Mutations in a nanobody designed against D-dopachrome decarboxylase

The target is D-dopachrome decarboxylase from Percomorphaceae: MPFVSLQTNLPADSLPEDLVRRLSSSAAAALGKPEARMNVVVMPGLPMLIAGSCSPCAMLSVSAIGVTDTAEKNKAHSAKMFEFLTKELGLTEDRIVIQFHELQPHQVGKKGTVMSFL

The starting nanobody, numbered sequentially along the chain, is: EVQLVESGGGLVQPGGSLRLSCAASGFTIDGFSRIGWVRRAPGKGEELVAYIGVGSGYTDYADSVKGRFTISADISKNTAYLQMNSLRVEDTAVYYCAKVRYFRDDRFDHWGQGTLVTVSS

The predicted pose of the binder on its target:
């Protein structure tokens, strides 16, 4: 049950209309998870800065159960996601930051309960 | 009235160099701009050969020109450039500058009339 958020100051009209689907596919492959389990949002046109600069930039948040819990796993994920994001967004690596969050099943609500009980 | 005017084409021998210019009017090239060079050879479709995300400085190239062509932009002159080195006969084409939404975009917003590059002995 991965959750992926992309925040960017790039305007919506400078992003592919299929970016949500392409990001879902790329993140699923990077995490080794079925695409059917992905939850993805793209938030364009935001007022934001990275490293003190408002130049074009993006922040990716990746939250998952069992695949984001070590530096070694996240290093591998980061490499794949940076390759995708630099090319898709036309941004150099210094304009992108990724946050990884390891989740437990009790932290994920679904069907009026938590994943611990499903 | 968005206009892009290409210049700098001509006849050159294999191994030679040319610098193409793309002067923008009707809009400002700024840090959020994305500019590409597209070529059309006789009997062939369009090929995006070079791309720049102006603010970040991100560049990318088609495999056929990688290492030989360099794209750049000068915000103060509202102009983008394509430096073409080590030219080959297969680089012969009409070259267009285009305003691009993103790198994989197969639909370009605006482009000019083009400038002809002929590479021949």

All structures and binding outcomes here are computed, not measured.

The first variant changes the binder's Y to Q at position 58 and R to Y at position 104. Y58 rests against target T86, G90 and L91, while R104 forms a salt bridge with target E88 near the like-charged R22. The variant is predicted to associate far less readily than the starting design. It cannot be placed reliably on the target, so the cause is unclear.

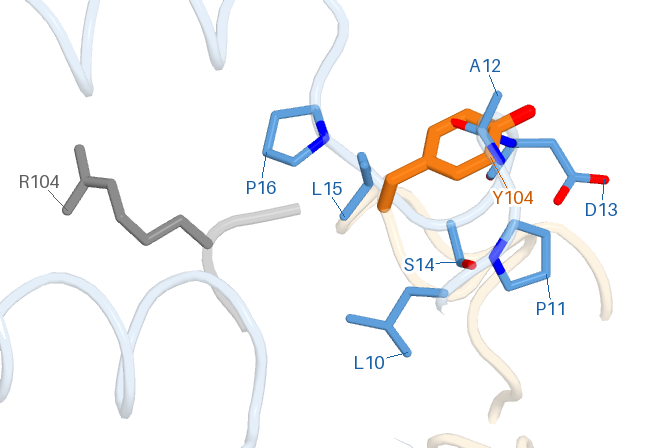
R to Y at position 104, overlaid on the earlier pose with target L10 to P16 (old side chain gray, new orange, target blue). Each close-up shows one of several predicted models, with close polar atoms joined by dashes; the discussion ignores those that don't recur across predictions.

Again from the starting design, G becomes F at position 57 and Y becomes Q at position 102. G57 grazes target T92, and Y102 lies against target L15 and P16. One would expect this variant to bind more weakly. Its placement is too uncertain to explain why.

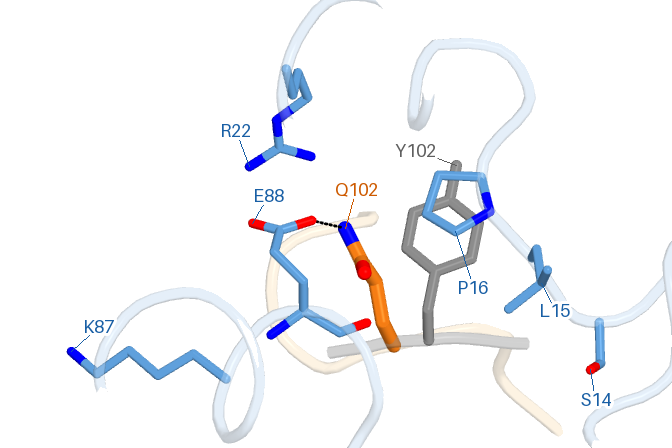
Y to Q at position 102, with target L15, P16 and R22.

The next mutations are R to N at position 34, G to Y at position 53 and Y to P at position 102. R34 hydrogen-bonds to the target backbone at S14 and L89, G53 brushes target G90, and Y102 meets target L15 and P16. Predicted binding suffers greatly, and no dependable pose emerges. Lost hydrogen bonds, crowding or a proline-stiffened loop could each contribute.

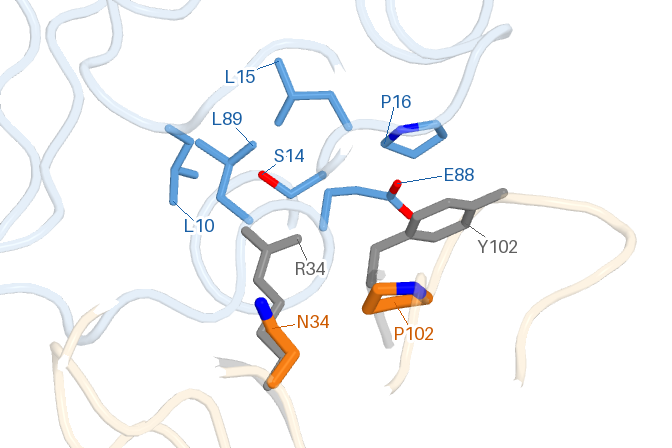
R to N at position 34 and Y to P at position 102, overlaid on the earlier pose with target S14, P16 and L89.

Another variant combines F to Y at position 32, Y to G at position 102 and R to L at position 104. F32 contacts target N9, L10, P11 and P56, Y102 meets target L15 and P16, and R104 sits by target R22 and E88. The variant shows improved predicted binding and becomes the best design so far. Y32 keeps the same partners, while L104 contacts target F84 and hydrogen-bonds to target E88 through its backbone. Binder Y51 gains hydrogen bonds to the target backbone at K87 and G90, although binder R34 and S56 each lose a bond. Leucine plausibly replaces charge repulsion with nonpolar contact, but its effect is not isolated.

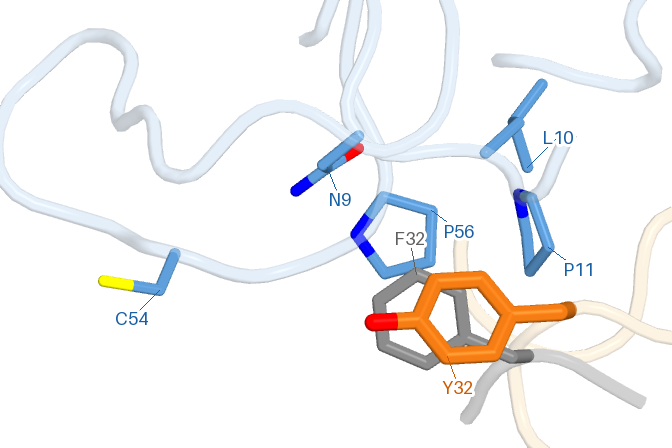
F to Y at position 32, with target N9, L10, P11 and P56.

On this new background, Y becomes F at position 32, S becomes T at position 33 and L becomes R at position 104. Y32 covers the patch around target P11, S33 has no steady partner, and L104 meets target F84 and E88. The variant is predicted to associate less readily than the best design so far. F32 keeps its patch, but R104 only grazes target R22, which loses contact with binder D105. Removing the leucine is the likeliest cause.

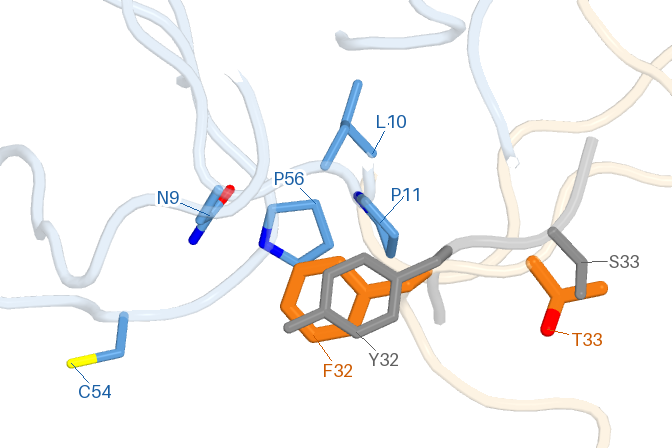
Y to F at position 32 and S to T at position 33, with target N9 to P11 and P56.

The following variant has Y to F at position 32, R to W at position 34 and Y to M at position 58. Y32 sits by target P11, R34 bonds to the backbone of target S14, and Y58 spans target T86, K87 and G90 to T92. One would expect much weaker binding. Without a trustworthy pose, the loss cannot be traced to particular contacts.

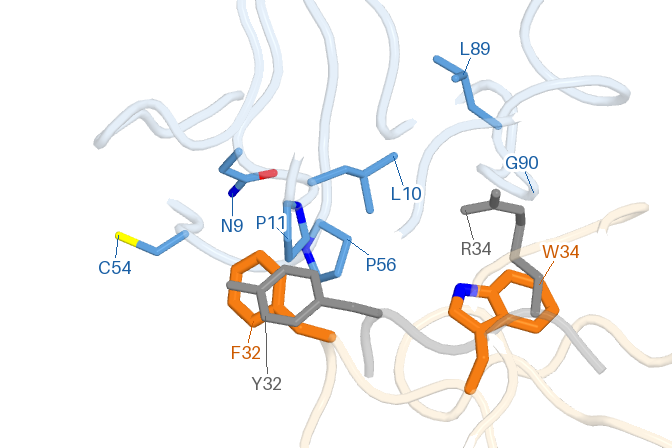
Y to F at position 32 and R to W at position 34, with target P11, P56 and L89.

In the binder's CDR3 loop, D next becomes G at position 106 and R becomes H at position 107. D106 has no stable target contact, while R107 forms a salt bridge with target D18 close to target R22. Predicted binding improves, and both mutations are carried forward. G106 also lacks a steady partner, and H107 only brushes D18. Relief of repulsion from R22 may outweigh the lost salt bridge, or glycine may help the loop settle.

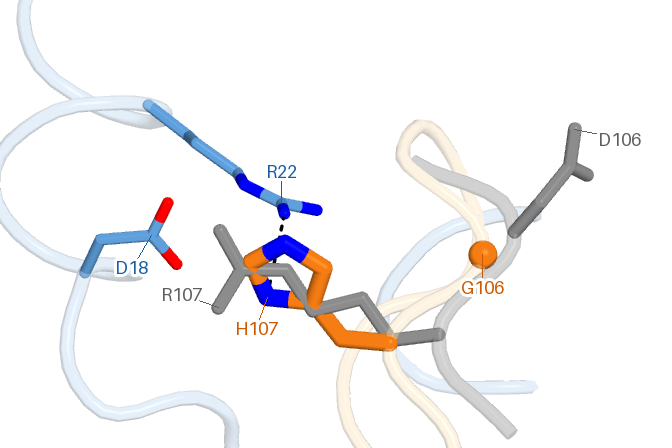
D to G at position 106 and R to H at position 107, with target D18 and R22.

The next set is Y to W at position 32, G to L at position 57 and R to Y at position 101. Y32 covers target N9 to P11 and P56, G57 grazes target T92, and R101 hydrogen-bonds to the target backbone at D13 and L15. The variant shows reduced predicted binding. W32 loses L10 and P11, L57 adds no contact, and Y101 lies along target S14 to P16 without those hydrogen bonds. These losses appear to outweigh gains elsewhere, including a salt bridge between binder D60 and target K87.

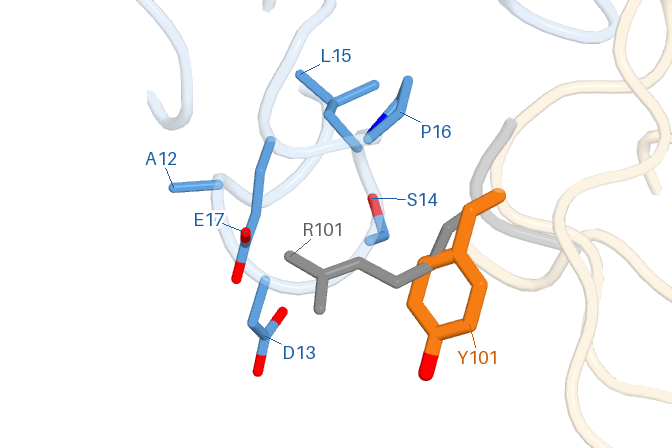
R to Y at position 101, with target A12 to E17.

Two arginines then change together, R to A at position 34 and R to K at position 101. Both bond to the target backbone, the former at S14 and the latter at D13 and L15. The variant is predicted to associate far less readily than the best design so far. No reliable pose is found, though losing these backbone anchors is a plausible cause.

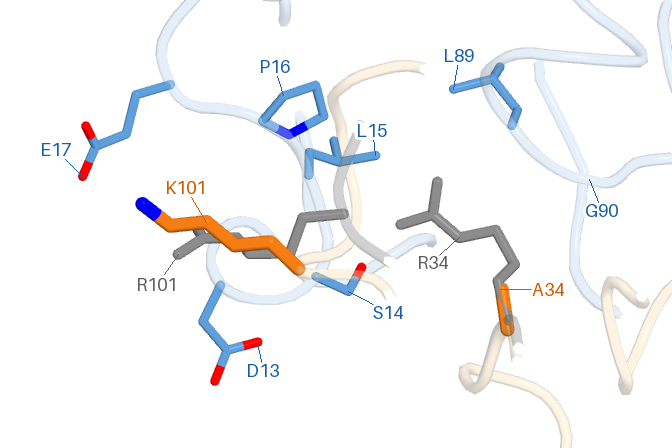
R to A at position 34 and R to K at position 101, overlaid on the earlier pose with target D13 to E17 and L89.

A further variant pairs G to Y at position 102 with D to T at position 105. G102 lightly touches target P16, R22 and E88, and D105 forms a salt bridge with target R22. One would expect it to bind far more weakly. Y102 rests against target P16 and R22 and bonds to the backbone of target E17, but T105 scarcely reaches R22, and binder Y32 loses target N9. The new contacts probably cannot make up for the salt bridge.

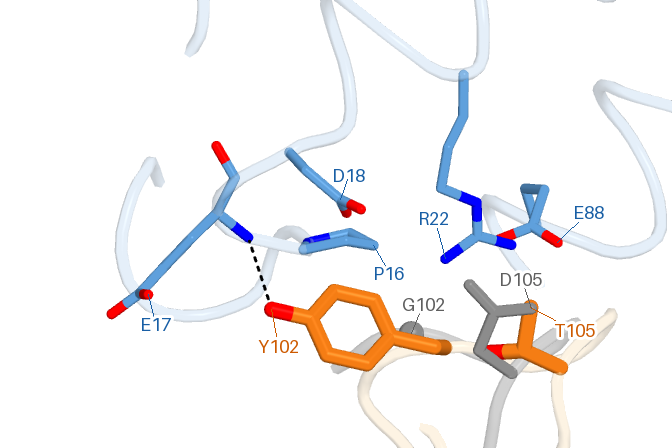
G to Y at position 102 and D to T at position 105, with target P16, E17 and R22.

Next, G becomes L at position 31 and R becomes K at position 101. G31 just reaches target P56, and R101 bonds to the target backbone at D13 and L15. Predicted binding improves, making this the best design so far. L31 settles against P56, K101 lies along target S14 to P16, and binder F103 gains a backbone hydrogen bond to target E88. Nonpolar contact between leucine and proline may explain the gain. Because lysine is tolerated here, its earlier pairing with alanine probably suffers from the loss of binder R34.

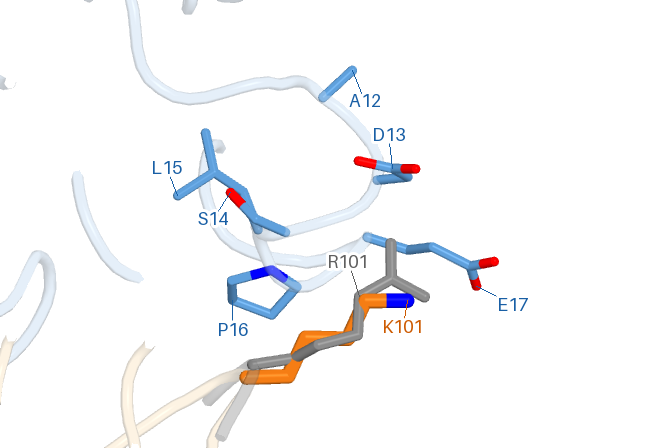
R to K at position 101, with target A12 to E17.

That design then receives S to R at position 56, F to M at position 103 and D to E at position 105. S56 hydrogen-bonds to the target backbone at G90 and T92, F103 lies against target K87, and D105 pairs with target R22. The variant shows greatly reduced predicted binding. Its pose is uncertain, but arginine may be too large for the serine's place.

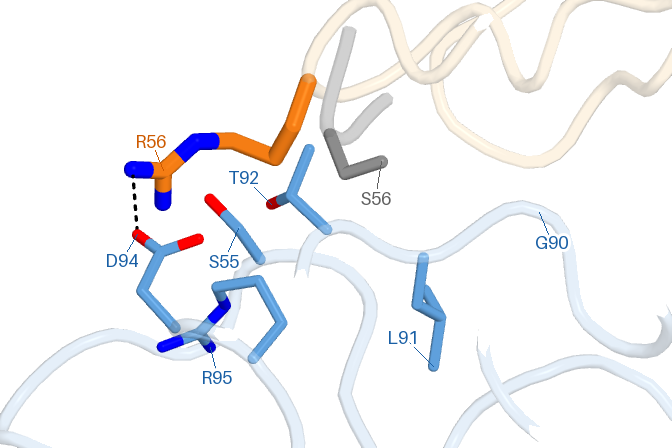
S to R at position 56, with target G90 to T92 and R95.

Another combination is Y to F at position 32, R to P at position 34 and G to N at position 53. Y32 covers the patch around target P11, R34 meets target S14, L89 and G90, and G53 grazes that same G90. The variant is predicted to associate far less readily, with no dependable placement. Proline cannot supply arginine's hydrogen bond and may also distort the binder's backbone.

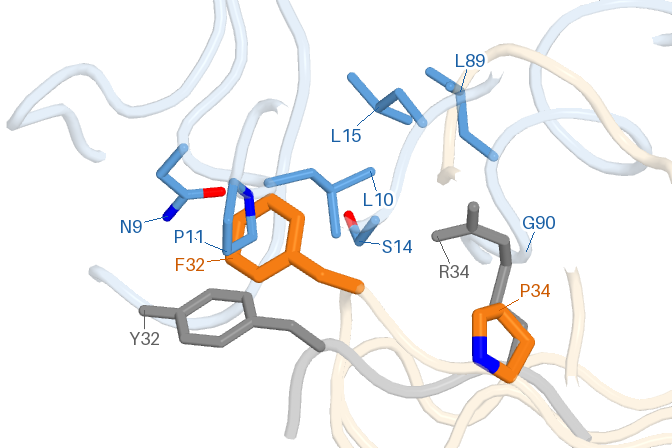
Y to F at position 32 and R to P at position 34, overlaid on the earlier pose with target P11, S14 and L89.

The next variant carries S to T at position 56, G to T at position 57 and G to E at position 102. S56 bonds to target G90 and T92, G57 brushes T92, and G102 grazes target P16 and E88. One would expect much weaker binding than with the best design so far. T56 keeps the hydrogen bonds and reaches target R95, T57 adds no contact, and E102 meets target R22. However, binder Y32 loses target N9, and binder Y51 loses its bond to target G90. The added bulk may shift the binder, though the contacts do not fully explain so large a drop.

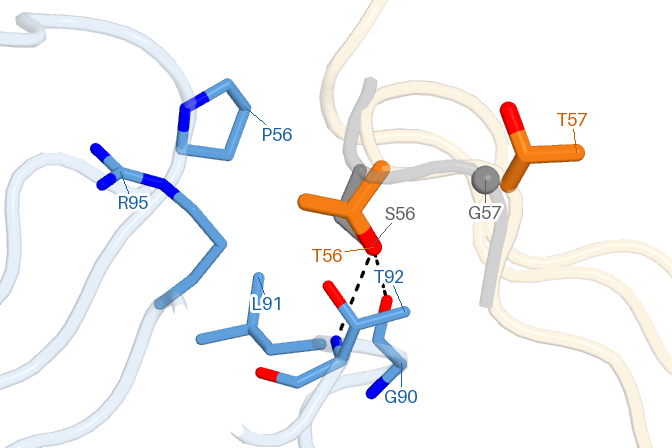
S to T at position 56 and G to T at position 57, with target G90 to T92 and R95.

Within the binder's CDR2 loop, G becomes V at position 55, S becomes W at position 56 and Y becomes V at position 58. G55 grazes target P56, while S56 and Y58 hold target G90 to T92. Predicted binding suffers severely, and no reliable complex emerges. Replacing a small hydroxyl side chain and a broad ring probably spoils the fit to this target loop.

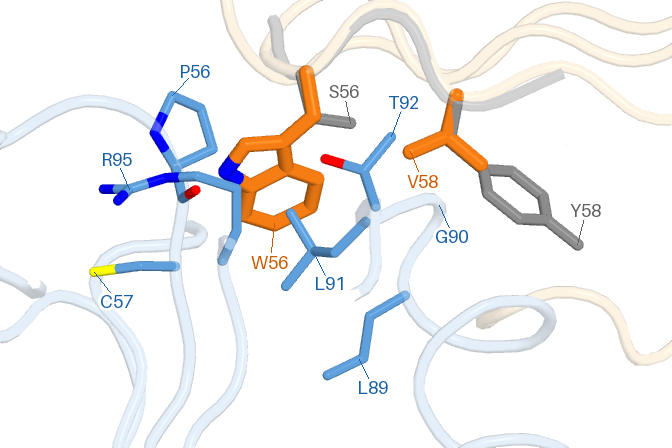
S to W at position 56 and Y to V at position 58, overlaid on the earlier pose with target G90 to T92.

In the same region, Y becomes D at position 51 and G becomes R at position 53. Y51 hydrogen-bonds to the target backbone at K87 and G90, and G53 lightly touches G90. The variant shows sharply reduced predicted binding. The pose is unresolved, but aspartate may be too short to make those bonds, and arginine may not fit.

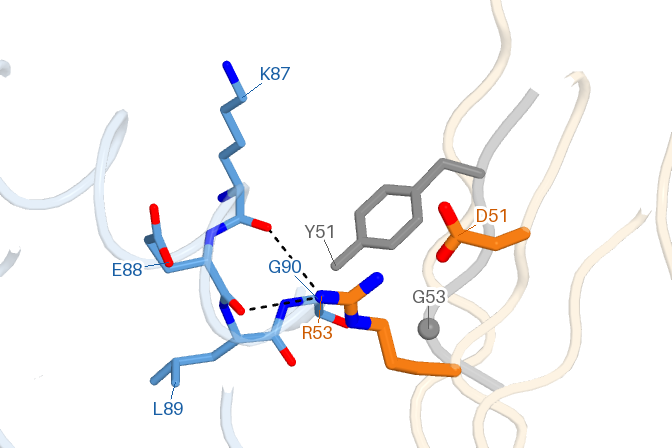
Y to D at position 51 and G to R at position 53, with target K87 to G90.

The best design overall carries L31, Y32, K101, G102, L104, G106 and H107. It is predicted to bind far better than the starting design, with moderate confidence in the modelled interface. Its sequence is: EVQLVESGGGLVQPGGSLRLSCAASGFTIDLYSRIGWVRRAPGKGEELVAYIGVGSGYTDYADSVKGRFTISADISKNTAYLQMNSLRVEDTAVYYCAKVKGFLDGHFDHWGQGTLVTVSS

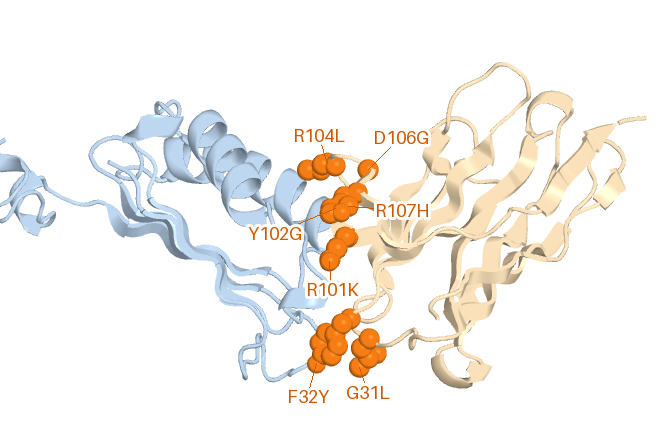
The whole final complex, with the target pale blue, the binder pale orange and side chains that differ from the start as orange spheres.

The predictions favor a binder that hydrogen-bonds to exposed target backbone, with R34 reaching target S14, and the hydroxyls of Y51 and S56 reaching target K87, G90 and T92. Around these bonds they favor nonpolar and aromatic contact: L31 and Y32 at target P56 and N9 to P11, Y58 across target G90 to T92, F103 at target K87, and L104 at target F84. Binder K101 suits target S14 to P16. Near target R22, the preferred arrangement is aspartate at binder position 105, glycine at 102 and no arginine at 104 or 107. The predictions argue against replacing binder R34 or Y58, placing tryptophan at 32, or enlarging the small residues at 53, 56 and 57. Because every variant combines mutations, these preferences for individual positions remain inferences.